# Mutations in a nanobody designed against TnpV

Target, the TnpV protein of Bacillota: MKEKIIENGIEYVRRGDYYYPNVEVPKKHRQLGAYGRLHKEFIKNHRKGFYSSLILQGKLDEYLYELNREAYRMLNELIDYFAENEGVTEELKKENQMEWVRIMNNIKARAEEIVLDEIVYTTR

Starting nanobody (VHH): QVQLQESGGGLVQPGGSLRLSCAASGFTFSSYAMRWYRQAPGEEREFVAFIWKDGDYANYADSVKGRFTISRDNGKNTLYLQMNSLKPEDTAVYFCVATRRGQEFSWGQGTQVTVSS

Folding the sequences together gives this model.
């Protein structure tokens, strides 16, 4: 099975059992996630000098994109950290799915609160 | 009156240990994340450690990981920093800080830690 194929002028790469478009998105045009949009609103309203400085330097989009990536990385790390520490396992999911869901929802909410406080509602 | 008061600093030999305390009053301590910062002479303040409101998450500067432990007792309104395996480069004034929404709410006055042979 080929690692790469070309179809209609588009290169595809194999990842497991499926082929995905081998397309890179330029950093300037990448879509901003929810945490990046919240941070943009925060600095626009509460850190106006910093916001204006980023605009004048032409660095706003790159800054927001990198902050957004950092926020989601931290979120996932926190979720894994809490799940490990609180004994949330695939065995628990199989044995008591409702309890697993309840604990995971609590973990996700706590992790998000930390990410909002540490990354989204502050300046670096 | 909002107040944070550090204590427990002093002079210690390299490889020694100290435990810093930060007593909080005048606000709901358990509603704030807490941080330790340090400042050596002629340098900018440096992040040391962070602990979440209920104490279930902590994070450290790379320079102190494995040697320092941040903790809090919300029943006593007190933040701690256990400092083990101290090095001369740990010499600084140590400050505690209460934060909310990433904003600094209140700073302590600082306590001097000196690590010297």
């Amino acid at each position: 099975m080929k690692e790469k194929i070309i179809e209609n002028g588009i290169e595809y790469v194999r990842r497991g059992d499926y082929y995905y478009p081998n397309v890179e998105v330029p950093k300037k045009h990448r879509q901003l996630g929810a945490y990046g949009r919240l941070h943009k609103e925060f600095i626009k309203n509460h850190r106006k000098g910093f916001y204006s400085s980023l605009i004048l330097q032409g660095k706003l989009d790159e800054y927001l994109y990198e902050l957004n990536r950092e926020a989601y990385r931290m979120l996932n790390e926190l979720i894994d950290y809490f799940a490990e520490n609180e004994g949330v396992t695939e065995e628990l999911k199989k044995e008591n799915q409702m309890e697993w869901v309840r604990i995971m929802n609590n973990i996700k909410a706590r992790a998000e609160e930390i990410v909002l406080d540490e990354i989204v509602y502050t300046t670096r | 009156q909002v107040q944070l008061q550090e204590s427990g600093g002093g002079l210690v030999q390299p490889g020694g240990s100290l435990r810093l305390s930060c007593a909080a009053s005048g606000f709901t301590f358990s509603s704030y994340a807490m941080r330790w910062y340090r400042q050596a002479p002629g340098e900018e303040r440096e992040f040391v450690a962070f602990i979440w409101k209920d104490g279930d998450y902590a994070n450290y500067a790379d320079s102190v990981k494995g040697r320092f432990t941040i903790s809090r007792d919300n029943g006593k309104n007190t933040l701690y920093l256990q400092m083990n395996s101290l090095k001369p480069e740990d010499t600084a004034v140590y400050f505690c800080v209460a934060t909310r929404r990433g904003q600094e709410f209140s700073w302590g006055q600082g306590t001097q830690v000196t690590v010297s042979s």

The target site is mostly helical, with aromatic and aliphatic residues (F42, L78, Y81, F82, I114, L116) alongside charged ones (R110, E113, D117, E118). Loops contribute R47 and Y121. Numbering is sequential along each chain, not by an antibody scheme, and every mutation is in the binder.

Binding was never measured; all structures and outcomes here are computed predictions. The starting design, which is the first running best, cannot be placed reliably on the target.

## 1. A58T

A58T is predicted to leave binding essentially unchanged. It adds a small, branched polar side chain to CDR2, but the placement stays uncertain, and the starting design is kept.

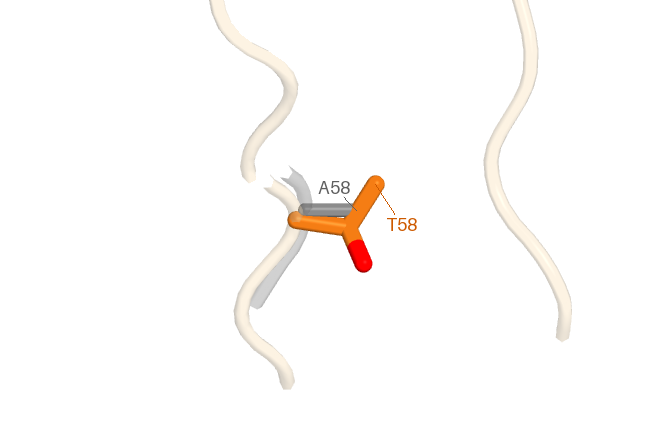
A58T has no target residue near enough to draw; close-ups show old side chains in gray, new ones in orange and target residues in blue. The close-ups each come from a single predicted structure, whose polar contacts are dashed; the text goes by what most predictions agree on, which may be fewer bonds.

## 2. R35K, F50H, R100P, R101S

If R35K, F50H, R100P and R101S are introduced, the predicted verdict for binding is impairment. The set touches all three CDRs and removes two positive charges from CDR3. Neither design docks reliably, so contacts cannot explain the loss.

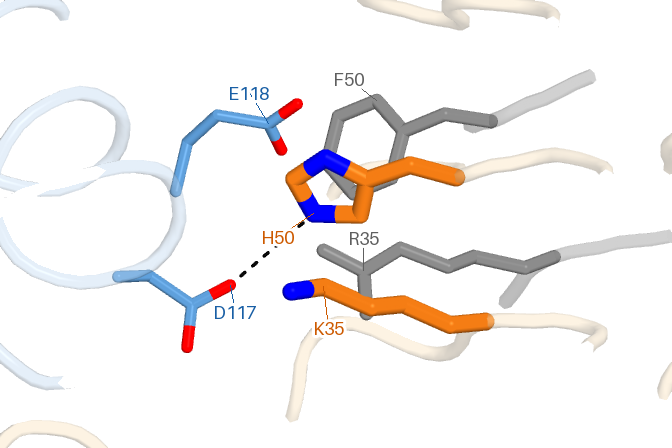
F50H and R35K with target D117 and E118.

## 3. R35H, F50L, K53T, R101K

The R35H, F50L, K53T, R101K variant is predicted to be a weaker binder than the running best. It gives up positive charge in CDR1 and CDR2 and an aromatic ring at 50. Its position remains unsettled, and no single mutation can be blamed.

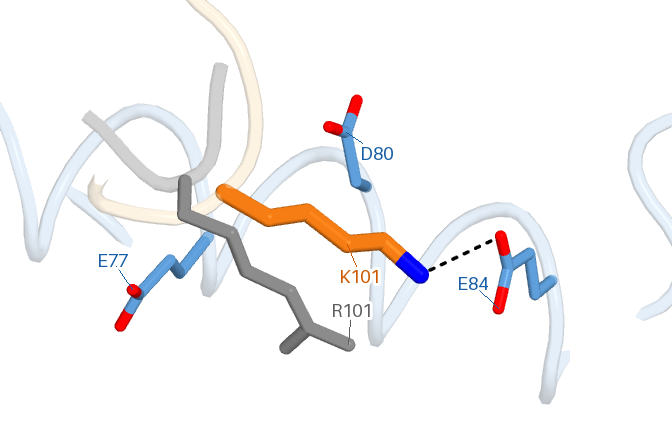
R101K with target E77, D80 and E84, the old binder laid onto the new pose.

## 4. W52V, D56E, R101F, G102F

Introduced into the running best, W52V, D56E, R101F and G102F produce a predicted loss in binding. CDR2 loses its tryptophan and CDR3 gains two phenylalanines, but there is no dependable interface to interpret.

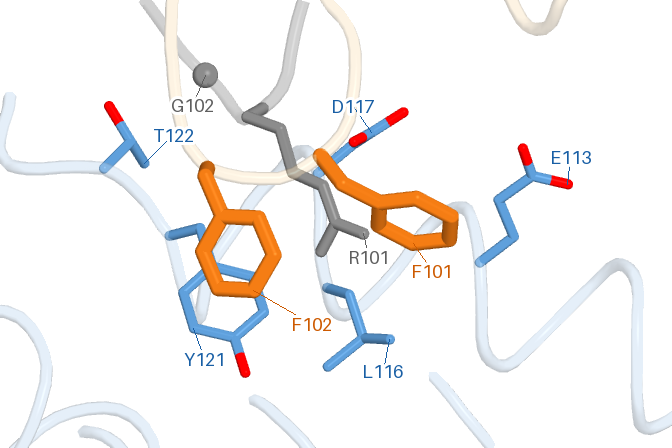
R101F and G102F with target E113, L116, D117, Y121 and T122.

## 5. F105D

F105D is predicted to weaken binding. A hydrophobic ring in CDR3 becomes a short acid, and the complex is too uncertain before and after to show why this hurts.

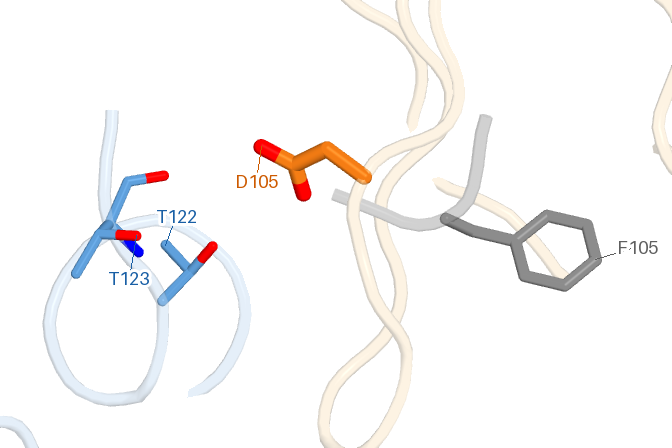
F105D with target T122 and T123, the old binder laid onto the new pose.

## 6. F50L, Y57R, R101L, G102S

With F50L, Y57R, R101L and G102S, the expected result is impaired binding. Two CDR2 rings and a CDR3 arginine are replaced together, again without a credible binding mode. The starting design remains the running best.

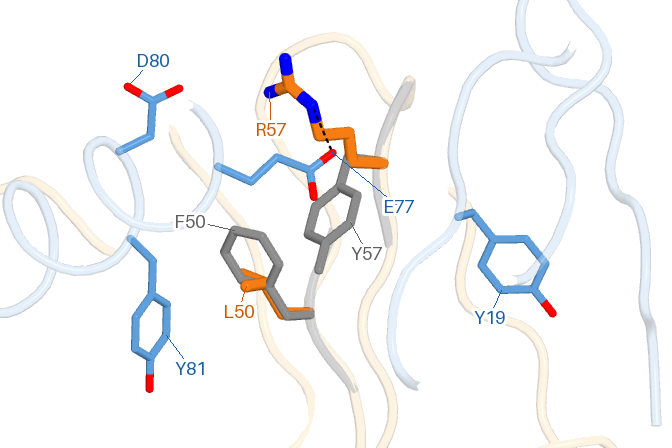
Y57R and F50L with target Y19, E77, D80 and Y81, the old binder laid onto the new pose.

## 7. D54G

The D54G variant is predicted to bind more strongly and becomes the running best. The nanobody now settles on the target, although G54, in CDR2, makes no lasting contact. The effect is probably indirect: glycine may let the loop turn more easily, or removing a negative charge may ease the approach to an acidic surface.

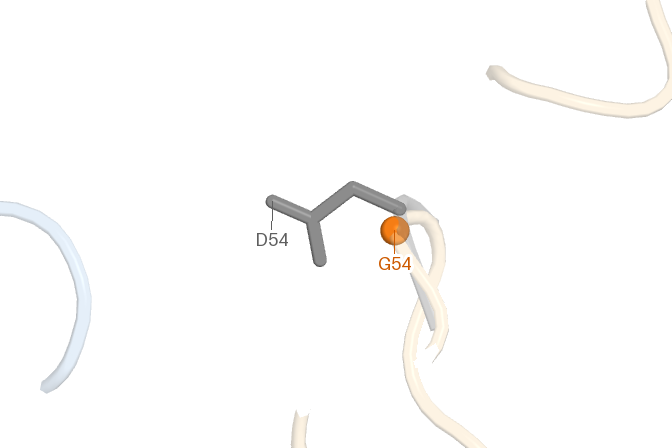
D54G, with no target residue near enough to draw.

## 8. F50I

Introduced into the running best, F50I produces a predicted loss in binding. F50, in CDR2, rests against target E118, whereas the isoleucine variant has no reliable placement. A flat ring may cover the glutamate side chain better than a shorter, branched group can.

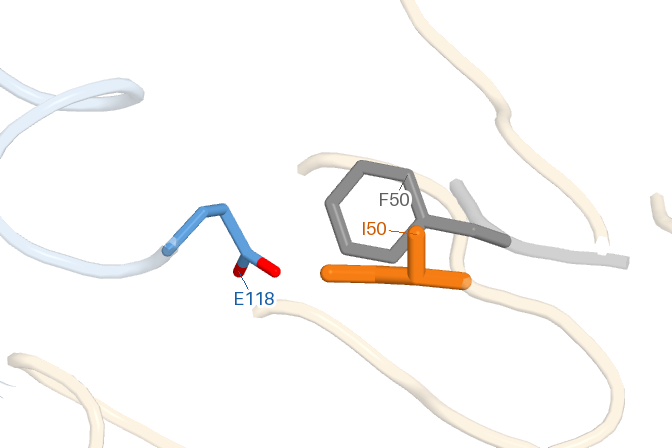
F50I with target E118.

## 9. F50W, R100P, R101K, G102L

F50W, R100P, R101K and G102L together are predicted to weaken binding greatly. Beforehand, binder F50 lies against target E118, and R100 only grazes target D117. Binder R101 leans on target D117 and Y121, and both R101 and G102 form hydrogen bonds to D117 involving the backbone. The variant no longer docks convincingly. Proline and leucine could distort this stretch of CDR3, or tryptophan could crowd position 50, but the causes cannot be separated.

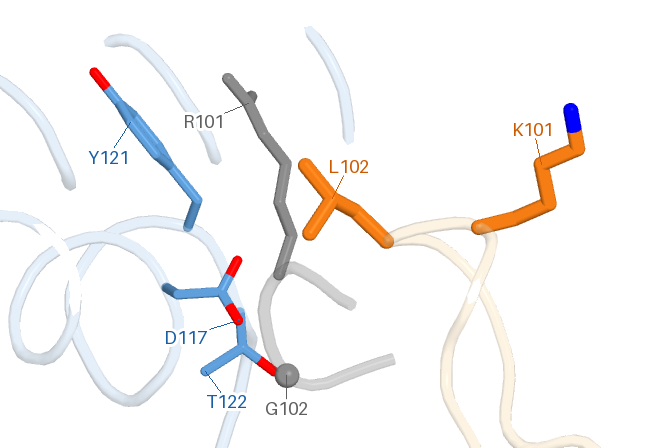
G102L and R101K with target D117, Y121 and T122, the variant laid onto the earlier design's pose.

## 10. R35Y

If R35Y is introduced, the predicted verdict is improvement, and it joins D54G in the running best. This CDR1 position trades a salt bridge with target E118 for a hydrogen bond to the same residue.

Elsewhere, binder K53 and R101 gain salt bridges to target D117, and R101 meets target L116 while losing its backbone hydrogen bond to D117. Binder D56 leaves target F82. The gain may owe more to this rearrangement than to the tyrosine's own bond.

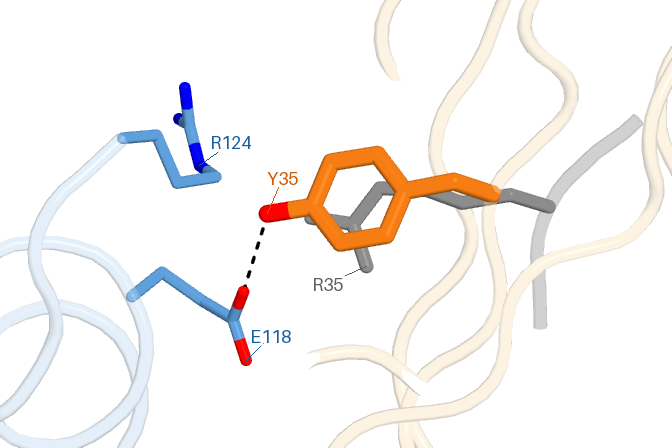
R35Y with target E118 and R124.

## 11. Y57H

The Y57H variant is predicted to be a much weaker binder than the running best. Y57, in CDR2, nestles against target L78, Y81, F82 and I114. Histidine is smaller and more polar, probably a poor match for this hydrophobic patch, and the placement becomes unreliable.

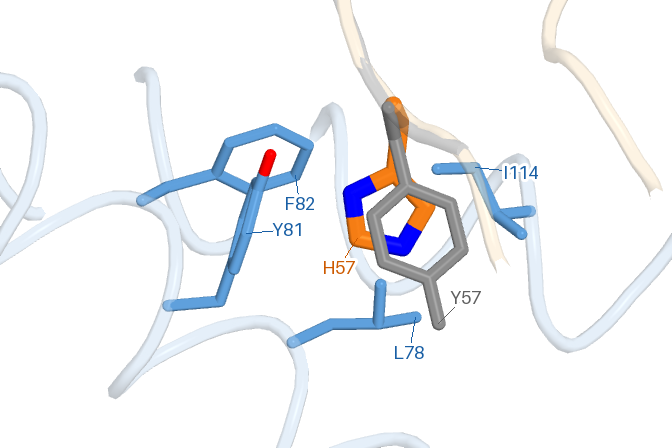
Y57H with target L78, Y81, F82 and I114, the variant laid onto the earlier design's pose.

## 12. F105D

Introduced into the current running best, F105D produces a large predicted loss in binding. Here F105 lies against target R124, and with aspartate the docking is uncertain. An acid might seem a natural partner for arginine, but the ring's broad surface, or its support of CDR3, appears to matter more. The direction agrees with variant 5.

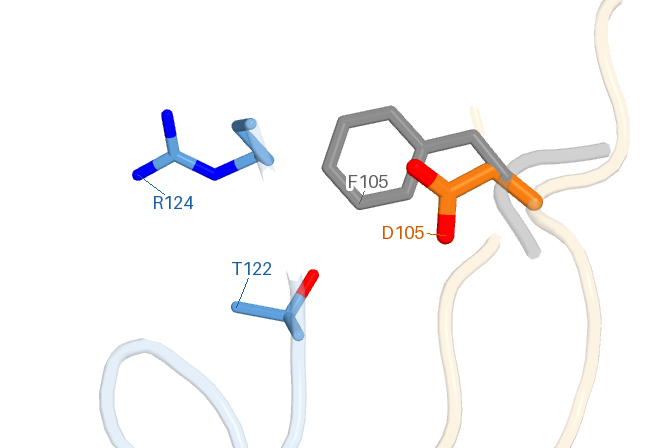
F105D with target T122 and R124, the variant laid onto the earlier design's pose.

## 13. E104W

E104W is predicted to weaken binding sharply. E104, in CDR3, only brushes target R47, yet the tryptophan variant loses its defined position. So light a contact does not explain the result, though added bulk or lost attraction to the arginine may contribute.

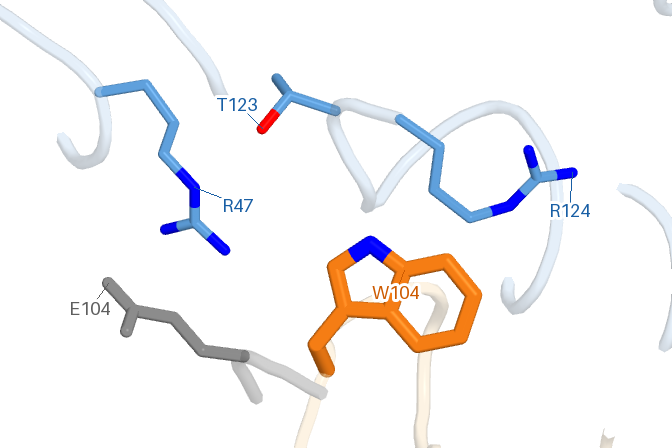
E104W with target R47, T123 and R124, the variant laid onto the earlier design's pose.

## 14. T99V

With T99V, the predicted verdict is severe impairment. T99, in CDR3, makes only glancing contact with target E118, and the variant cannot be placed with confidence. Valine keeps threonine's shape but swaps its hydroxyl for a methyl, which may sit badly near a carboxylate or disturb the loop.

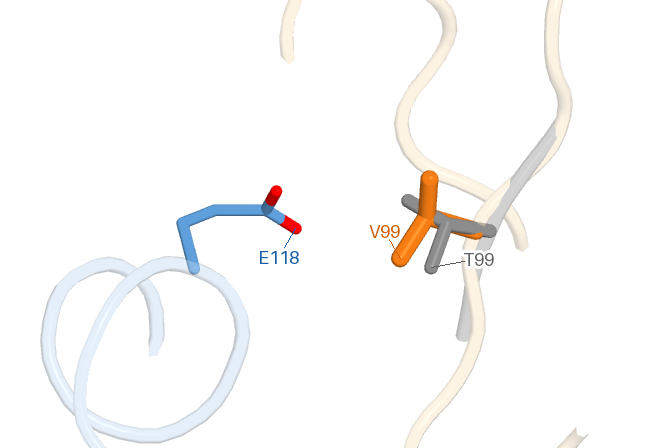
T99V with target E118, the variant laid onto the earlier design's pose.

## 15. Y35R, A58T, T99G, G102Y

The Y35R, A58T, T99G, G102Y variant is predicted to be a stronger binder and becomes the running best. R35 restores the salt bridge to target E118, T58 newly skims target Y81, and G99 gives up threonine's faint contact with E118.

Binder G102 had by now formed a backbone-to-backbone hydrogen bond with target Y121. Y102 keeps it, lays its ring against target F42 and Y121, and adds a hydrogen bond involving the backbone with target R47. Elsewhere, binder D56 returns to target F82, and R101 replaces K53 in a salt bridge with target E113.

The new aromatic packing is a plausible source of the gain, but no mutation is isolated. A58T alone made little difference in the starting design, and tyrosine was earlier favored over arginine at 35. Glycine at 99 suggests that valine's problem was not simply the missing hydroxyl.

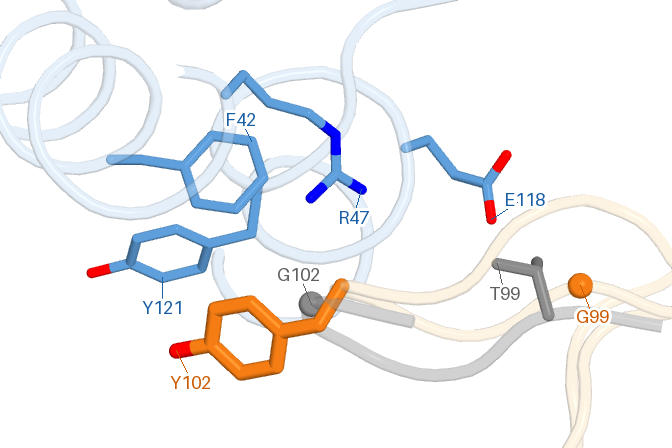
G102Y and T99G with target F42, R47, E118 and Y121.

## 16. Y57K

Introduced into the running best, Y57K produces a large predicted loss in binding and is discarded. Y57 still sits against target L78, Y81, F82 and I114, while the lysine variant finds no trustworthy position. As with histidine, the likely problem is a more polar side chain that cannot cover this patch as tyrosine does.

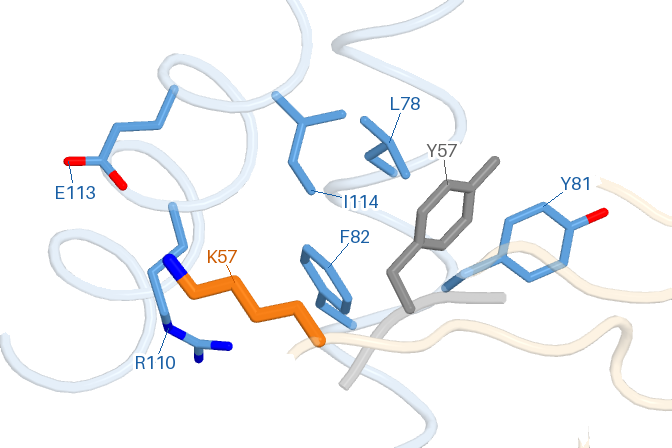
Y57K with target L78, Y81, F82, R110, E113 and I114.

## The final design and what the target favors

The best design overall is variant 15, which differs from the start by D54G, A58T, T99G and G102Y. Its interface is modelled with confidence, and its predicted binding is far better than the start's.

Final sequence: QVQLQESGGGLVQPGGSLRLSCAASGFTFSSYAMRWYRQAPGEEREFVAFIWKGGDYTNYADSVKGRFTISRDNGKNTLYLQMNSLKPEDTAVYFCVAGRRYQEFSWGQGTQVTVSS

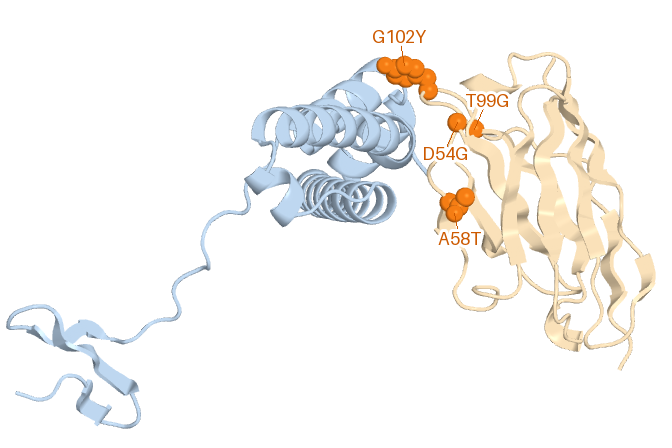
The whole final complex, with the target pale blue, the binder pale orange and side chains that differ from the start as orange spheres.

The predictions favor aromatic side chains on the target's nonpolar surfaces. Binder Y57 covers target L78, Y81, F82 and I114, and binder Y102 meets target F42 and Y121. Binder F50 rests on target E118, and W52 on target E113, I114 and D117. Single mutations support Y57 and F50, whereas the case for W52 and Y102 comes from contacts and combined changes.

Around these rings, the predictions favor complementary charge. Binder R101 pairs with target E113 and D117, binder K53 with target D117, and binder D56 with target R110. Position 35 appears to suit a hydrogen-bond donor that reaches target E118, either arginine or tyrosine. Glycine is favored over aspartate at 54, despite making no steady contact.

The predictions disfavor histidine or lysine at 57, isoleucine at 50 and aspartate at 105. They also disfavor valine at 99 and tryptophan at 104, so a position with little target contact is not necessarily free to change.